The starting design was a 123-residue nanobody set against an ABM domain-containing protein from Alphaproteobacteria.

Target sequence: MTTGSKAEVHVVAVLKARPGKGAALLEALEAIIPAVRREDGCIRYELTVDRADADRAVMLEVWRDEAALGRHETAAPFVSLAACFDELLAEPVALLKLQHRM

Starting nanobody: QVQLQESGGGLVQAGGSLRLSCTTSGRTSLISVMSWFRQAPGEEREFVGAILYESGRDDYADSVKGRFTISRDNAKNTFYLQMNSLKTEDTAVYYCAAIVFEYTDVFLISTYWGQGTQVTVSS

Folding the sequences together gives this model.
């Protein structure tokens, strides 16, 4: 069974917490997950944490197409989370938009 | 590297209208999303709406849909929040925020805030 179409956008987003903010970052990410998963075109939205660095969270995402990802970027869950980045993150979120191959 | 300044707040009667401005400066070409938030006394900051810079696609909180509209004037580096049919529960400090997506080796996401402007809706 093949997964994903050529229109699907896979995303890896790396979020590095400021010292002492790791738990707050995870709470903020966890808080929006149910709402994001209900967004039209959200196929996958998973929070993981780097096994070597508890302050590095990684979101693993799949969106039906670029339009669905665009709607997510202006939707309340993401924009409300992004409002906290200045307080929670040691550095800007690093994000890759990826094409599924296999 | 992006500075934001809100203006246009004030006192308005319920049912009235008000237009807020968010003037941007600095590396404004990097702005990908402009958003508005509000915070009433004793409340947490609440999402109001956002607009994608490239496409102009917008989205709003349910409490303001149909009443509030975000627009932009690229020549003036200014985004607007048009607020119509105002209610007393719209009373809050309003903030604009810019979400910046910057490509280097990867996409980087940062958020910048304005200072806020007070909107008071009297009955």
């Amino acid at each position: 069974m093949t997964t994903g179409s050529k229109a699907e956008v896979h995303v890896v987003a790396v979020l590095k917490a400021r010292p002492g903010k790791g738990a707050a970052l995870l709470e903020a990410l966890e808080a929006i997950i149910p709402a994001v998963r209900r967004e039209d075109g959200c196929i996958r939205y998973e929070l993981t944490v780097d096994r070597a660095d508890a302050d590095r969270a990684v979101m693993l995402e799949v969106w039906r197409d670029e339009a669905a990802l665009g709607r997510h970027e202006t939707a309340a869950p993401f924009v409300s989370l992004a409002a906290c980045f200045d307080e929670l993150l040691a550095e800007p979120v690093a994000l890759l938009k990826l094409q599924h191959r296999m | 590297q992006v500075q934001l300044q809100e203006s246009g707040g004030g006192l308005v009667q319920a049912g009235g209208s008000l237009r807020l401005s968010c003037t941007t400066s600095g590396r404004t070409s990097l702005i990908s999303v402009m958003s508005w938030f509000r915070q009433a006394p004793g409340e947490e900051r609440e999402f109001v709406g956002a607009i994608l810079y490239e496409s102009g696609r917008d989205d709003y909180a349910d409490s303001v849909k149909g009443r509030f509209t975000i627009s932009r004037d690229n020549a003036k580096n200014t985004f607007y929040l048009q607020m119509n049919s105002l209610k007393t529960e719209d009373t809050a400090v309003y903030y604009c925020a810019a979400i910046v997506f910057e490509y280097t080796d990867v996409f980087l996401i940062s958020t910048y805030w304005g200072q806020g402007t007070q909107v008071t809706v009297s009955s």

All structures, and all verdicts on whether a swap helped binding, were computed rather than measured. Numbering runs sequentially along each chain, not by an antibody scheme.

The nanobody covered adjoining strand and helical surfaces. Its CDR3 loop lay along the strand, with Phe107 and Ile109 forming backbone hydrogen bonds to target Leu95 and Val93. On the helical surface, CDR2 residues Leu52 and Arg57 met target Thr74, while Ile99 and Thr111 of CDR3 rested on target Ala82. Framework residues Phe37, Phe47 and Trp113 covered the target between Ala76 and Ala83. Each variant was made from, and compared with, the best design so far, called the template.

## Val33Leu and Leu108Ala

Swapping in Val33Leu and Leu108Ala left predicted binding about the same. In CDR1, Val33 had only grazed target Glu73 and Thr74, whereas the longer leucine reached Val79. Binder position 108 traded target Ala94 for Pro92. Elsewhere, Ile99 lost target Val79 and Ala82, and Val106 lost target Leu96, so gains and losses may have cancelled. The template was kept.

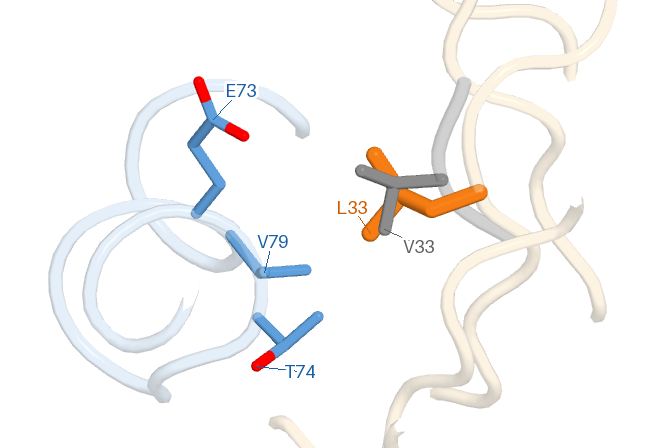
Val33Leu is shown with the old side chain in gray, the new one in orange, and target Glu73, Thr74 and Val79 in blue. In every panel, a dashed line is a polar contact in that particular model; the description keeps to bonds found in a majority of the models.

## Asp59Asn and Ile99Pro

The variant carrying Asp59Asn and Ile99Pro was predicted to bind far worse. Asp59 had skimmed target Thr74 and Ala75, and Ile99 had rested against target Val79 and Ala82. The new complex could not be modelled reliably. Proline restricts the backbone and might have distorted the base of CDR3, but this pair did not separate the swaps.

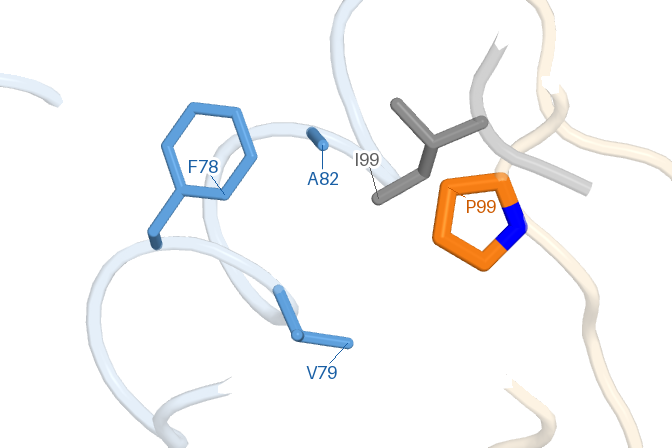
Ile99Pro is shown with target Phe78, Val79 and Ala82.

## Ile109Lys

Ile109Lys made predicted binding far weaker. Besides pairing through its backbone, the isoleucine had nestled against target Val93 and Leu95. No dependable placement emerged for the variant, but a charged side chain would plausibly be costly to bury against these nonpolar residues.

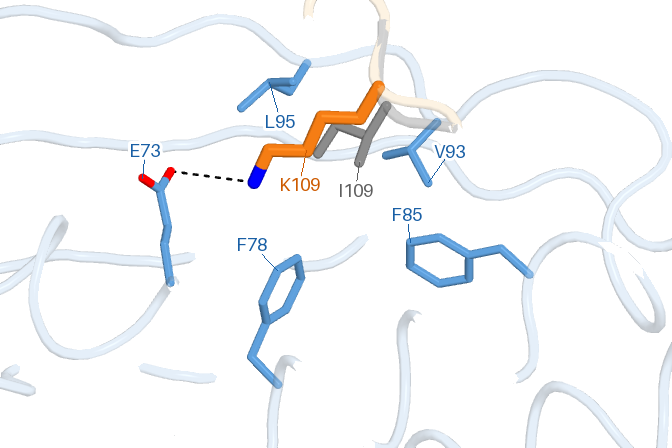
Ile109Lys appears with target Phe78, Phe85, Val93 and Leu95.

## Ile109Trp

With Ile109Trp, the nanobody was predicted to bind worse. Tryptophan is largely nonpolar, yet its rigid double ring may not fit where isoleucine met target Val93 and Leu95. The model was too uncertain to show new contacts.

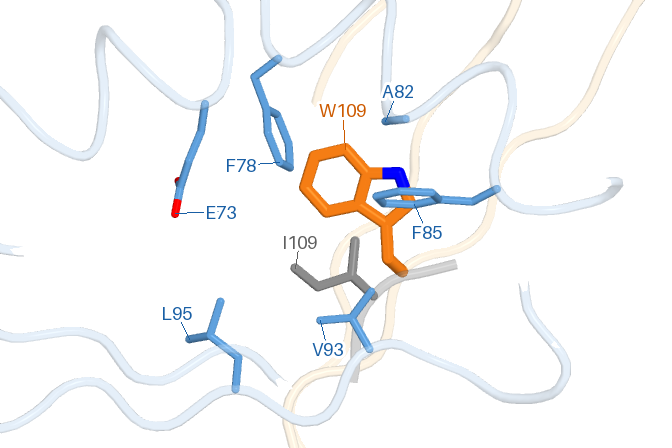
Target Phe78, Phe85, Val93 and Leu95 are drawn around Ile109Trp.

## Val33Ile and Leu108Asp

Together, Val33Ile and Leu108Asp weakened predicted binding. Val33 had made only glancing contact with target Glu73 and Thr74, while Leu108 had covered target Ala94. Placing a carboxylate by that alanine seems the harsher change, though without a trustworthy structure or separate swaps the cause stayed open.

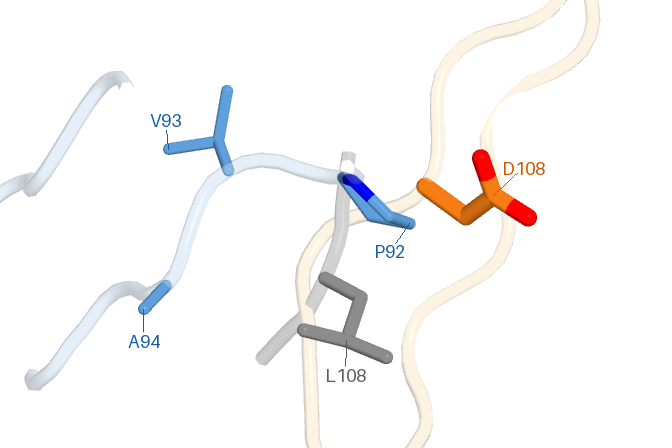
Leu108Asp is shown with target Pro92, Val93 and Ala94.

## Ile109His

The Ile109His variant was predicted to bind worse than the template. Its position on the target was unresolved. A flat, polar ring is probably a poor substitute for the branched hydrocarbon that had lain against target Val93 and Leu95.

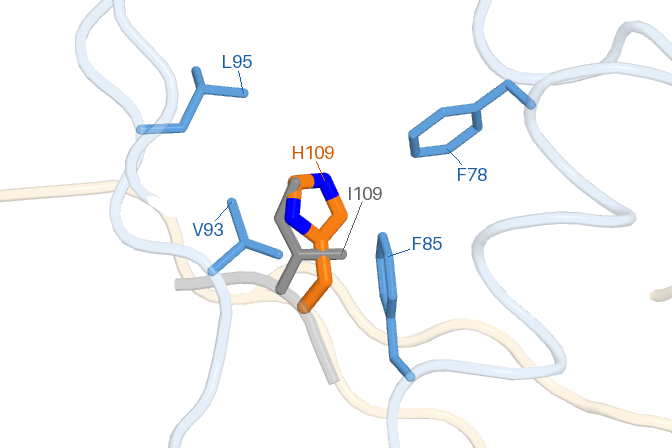
Ile109His appears with target Phe78, Phe85, Val93 and Leu95.

## Thr111Ile

Thr111Ile gave far stronger predicted binding, and this variant became the template. Threonine had touched target Ala82 and hydrogen-bonded to its backbone. Isoleucine kept the packing without the bond, and binder Trp113 also lost its hydrogen bond to the backbone of target Ala83. These contacts do not explain so large a gain, although they suggest that neither bond was essential.

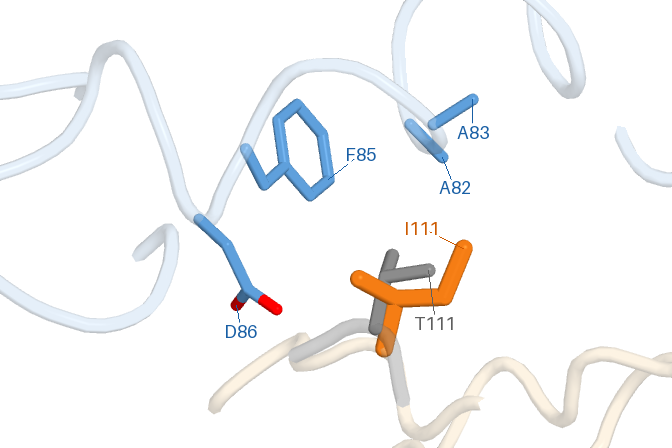
Thr111Ile is shown with target Ala82, Ala83, Phe85 and Asp86.

## Val33Arg

After the Val33Arg swap, predicted binding was far weaker. Valine lay against target Thr74 in the template, and arginine touched both Glu73 and Thr74. No salt bridge to the glutamate appeared, so the long, charged side chain may have been crowded into the interface without compensation.

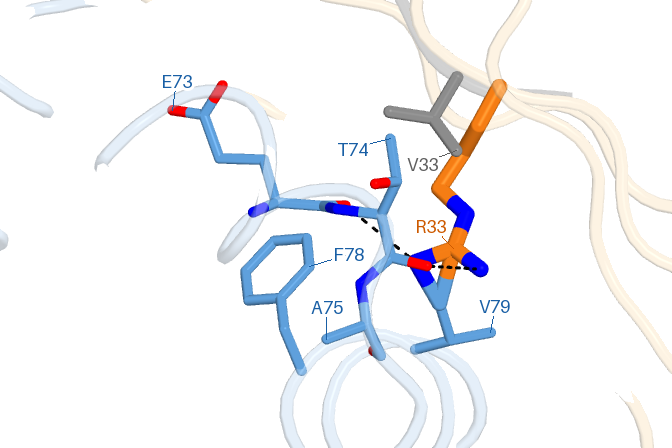
Target Glu73, Thr74, Phe78 and Val79 are drawn around Val33Arg.

## Ser32His

The Ser32His variant was predicted to bind far better and took over as the template. Serine had made no lasting contact, whereas histidine lay against target Glu73 and hydrogen-bonded to it. Binder Asp59 also settled onto target Thr74. Histidine's greater reach, with a ring nitrogen able to donate a hydrogen bond, probably suited this acidic spot.

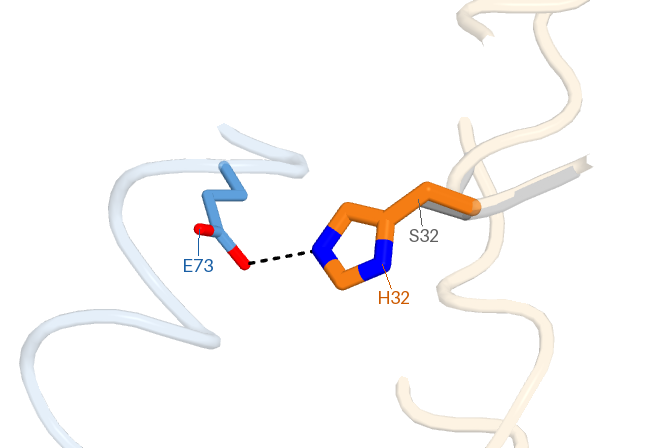
Ser32His is shown with target Glu73.

## Tyr53Ala and Phe107Ile

Combining Tyr53Ala with Phe107Ile strengthened predicted binding, and both swaps entered the template. Position 53 had no consistent target contact before or after. Ile107 preserved the backbone bond to target Leu95 and the packing against Leu95 and Lys97, while framework Arg45 gained a hydrogen bond to the backbone of target Ala83. An aromatic ring was evidently unnecessary at 107, but neither swap can be credited alone.

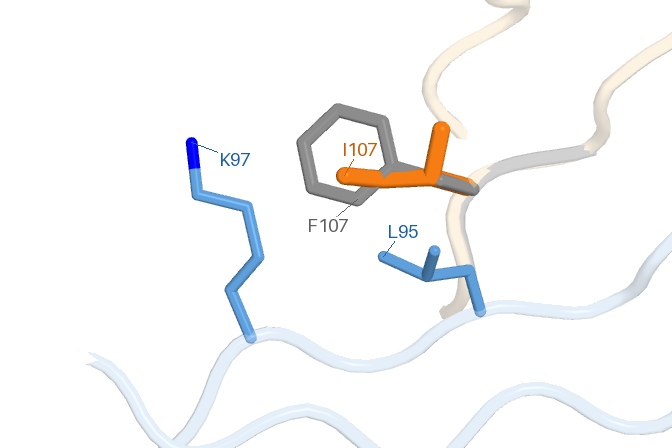
Phe107Ile appears with target Leu95 and Lys97.

## Leu52Asp

Leu52Asp made little difference to predicted binding, and the template stood. Leucine had covered target Gly70 and Thr74, while aspartate only brushed Thr74. Target Glu73 gained packing from binder Phe101 but lost it from His32 and Val33, and binder Asp59 slipped off target Thr74. The leucine's contacts therefore seemed dispensable.

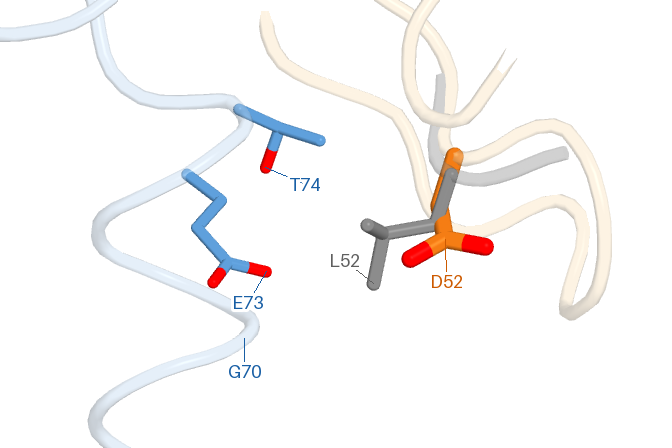
Leu52Asp is shown with target Gly70, Glu73 and Thr74.

## Asp59Leu and Ile109Phe

With Asp59Leu and Ile109Phe, the design was predicted to bind far worse. Leu59 kept target Thr74 and added Ala75. Phe109 retained the strand contacts and also reached target Phe78 and Phe85. However, Ile99 came away from target Val79 and Ala82, and Arg45 lost its bond to target Ala83. The ring may have displaced neighbouring parts of the interface, though Leu59 could have contributed.

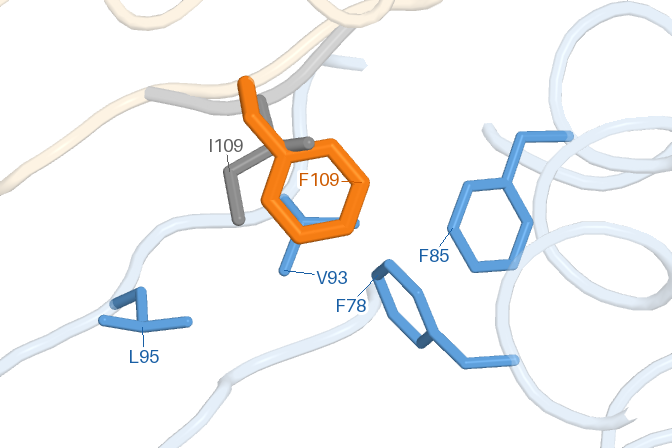
Target Phe78, Phe85, Val93 and Leu95 are drawn around Ile109Phe.

## Ile109Tyr

On its own, Ile109Tyr left predicted binding far weaker. Like phenylalanine, tyrosine kept isoleucine's contacts with target Val93 and Leu95 and extended to Phe78 and Phe85. Meanwhile Val33 lost target Thr74, and Ile99 lost target Val79. This suggests that a ring at 109 gained local contact at the expense of the wider fit.

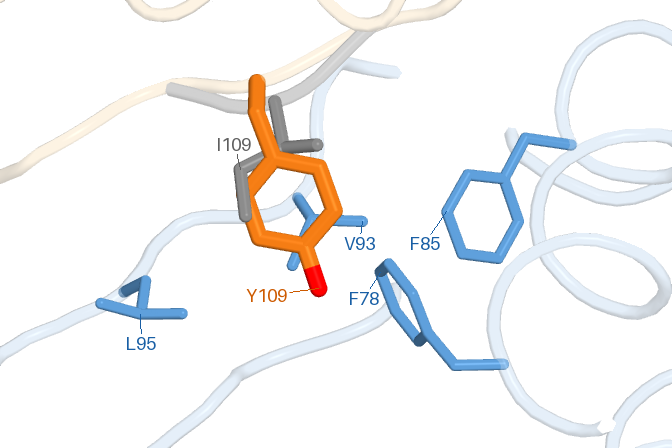
Ile109Tyr appears with target Phe78, Phe85, Val93 and Leu95.

## Asp59Asn

Predicted binding was essentially unchanged by Asp59Asn alone, which was not carried forward. Asparagine stayed against target Thr74 and, with its amide able to act as a donor, added a hydrogen bond to that residue's backbone. Binder Val33 lost contact with the same threonine. This tolerance points to proline as the likely problem in the earlier pairing with Ile99Pro, although the template had since changed.

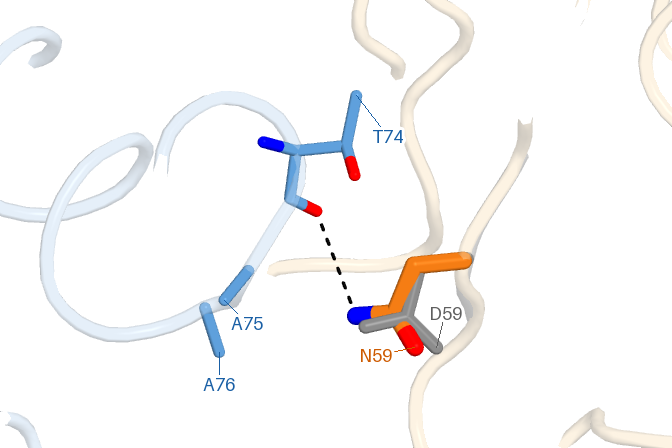
Asp59Asn is shown with target Thr74, Ala75 and Ala76.

## Ile111Asn

The Ile111Asn variant was predicted to bind about as well as the template, so isoleucine stayed. Asparagine still rested on target Ala82. The hydrogen bond to target Ala83 passed from binder Arg45 to Trp113, and Ile99 picked up target Phe78. Since a polar residue served equally well here, hydrophobicity alone is unlikely to explain the earlier gain from replacing threonine.

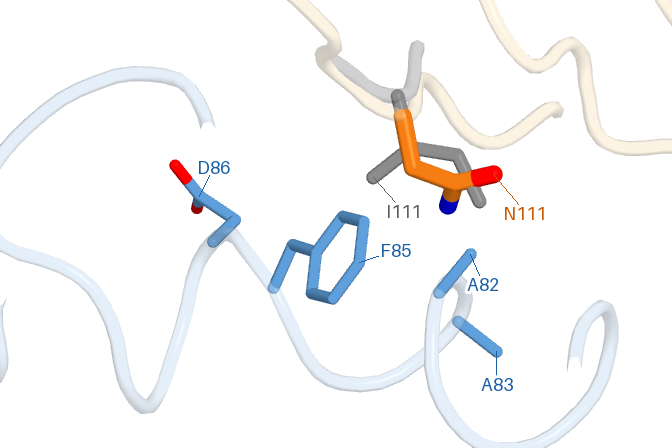
Ile111Asn appears with target Ala82, Ala83, Phe85 and Asp86.

## Leu52Trp

Leu52Trp led to weaker predicted binding. Tryptophan met target Gly70 and Thr74 just as leucine had. Phe101 gained target Glu73 and Ser110 gained target Pro92, while Asp59 lost target Thr74. The contacts offer no clear cause, though the large ring may have been awkward to accommodate against the helix.

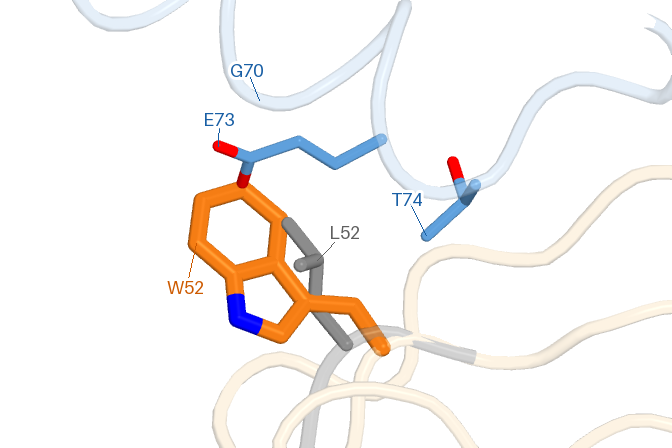
Target Gly70, Glu73 and Thr74 are drawn around Leu52Trp.

## Asp59Ser

With Asp59Ser, predicted binding held steady and the template was retained. Serine touched target Thr74 as aspartate had, and no other contacts shifted. This position apparently did not need a negative charge.

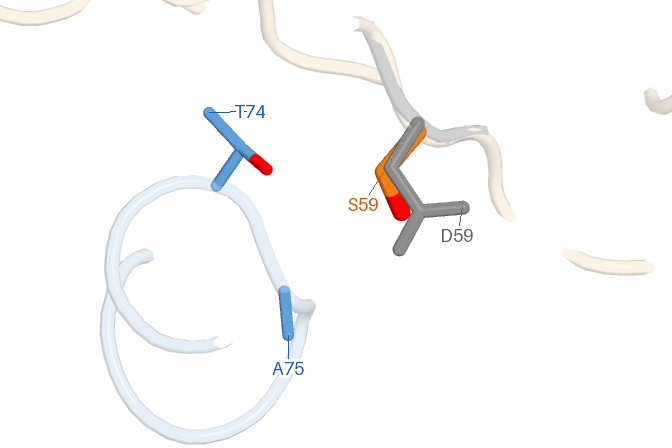
Asp59Ser is shown with target Thr74 and Ala75.

## Leu52Ser

Leu52Ser was roughly neutral for predicted binding and was not adopted. The short serine gave up target Gly70 and scarcely reached Thr74. His32 no longer packed against target Glu73, nor Asp59 against target Thr74, but Ile99 gained target Phe78. As with aspartate, a smaller, polar side chain seemed acceptable at 52.

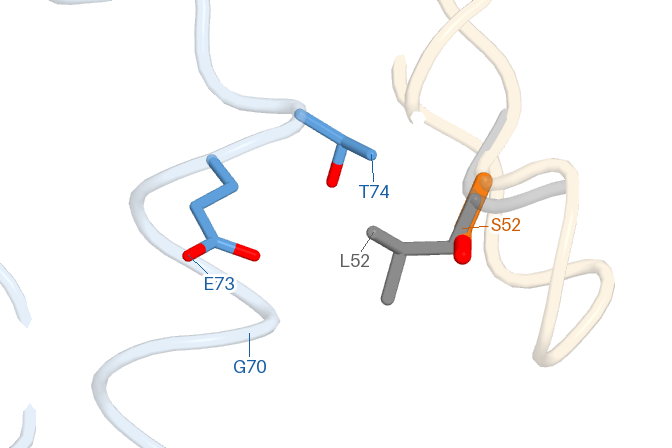
Leu52Ser appears with target Gly70, Glu73 and Thr74.

## Val33Ile

Val33Ile by itself left predicted binding much as it was, and valine remained. Isoleucine kept target Glu73 and exchanged Thr74 for Phe78, while binder Ile99 lost target Val79. Tolerance of the extra carbon suggests that Leu108Asp was the costly half of the earlier pair, albeit on a different template.

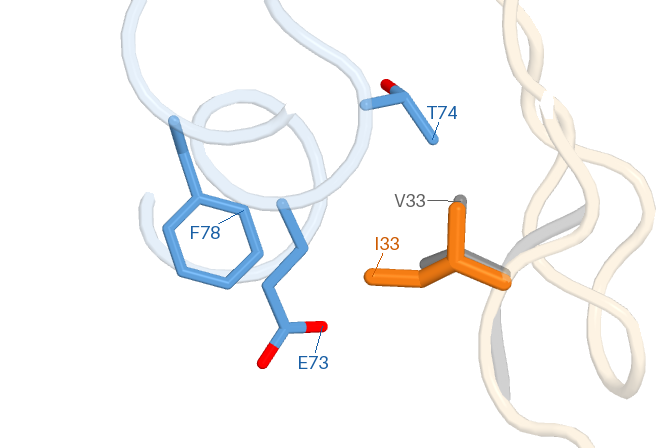
Val33Ile is shown with target Glu73, Thr74 and Phe78.

## The resulting design

The best design overall carried Ser32His, Tyr53Ala, Phe107Ile and Thr111Ile. It was predicted to bind far better than the starting nanobody, and its interface was modelled with confidence.

Final nanobody: QVQLQESGGGLVQAGGSLRLSCTTSGRTSLIHVMSWFRQAPGEEREFVGAILAESGRDDYADSVKGRFTISRDNAKNTFYLQMNSLKTEDTAVYYCAAIVFEYTDVILISIYWGQGTQVTVSS

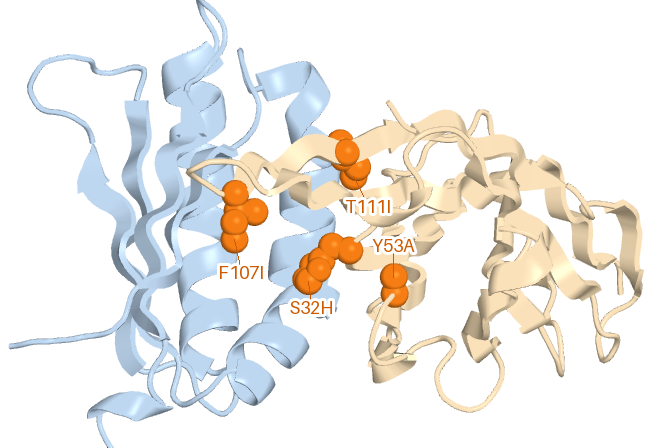
The whole final complex is shown with the target in pale blue, the binder in pale orange, and side chains that differ from the start as orange spheres.

## What this target wants

The predictions favored a binder whose CDR3 backbone paired with target Val93 and Leu95, backed by nonpolar side chains from 106 to 109. Isoleucine served at 107 and was preferred at 109 over every charged or ring-bearing replacement tried. On the helical surface, they favored histidine at 32 as a hydrogen-bond partner for target Glu73, and isoleucine over threonine at 111, with asparagine comparable to isoleucine. Binder Ile99, Arg57 and the framework aromatics also carried this surface, though none was varied alone.

Position 33 suited a modest aliphatic residue, 52 accepted leucine or a small polar one, and 59 accepted aspartate, asparagine or serine. The predictions argued against arginine at 33 and tryptophan at 52 and, less directly, against proline at 99 and aspartate at 108. Above all, they favored side chains that fitted without disturbing their neighbours over those that simply touched more of the target.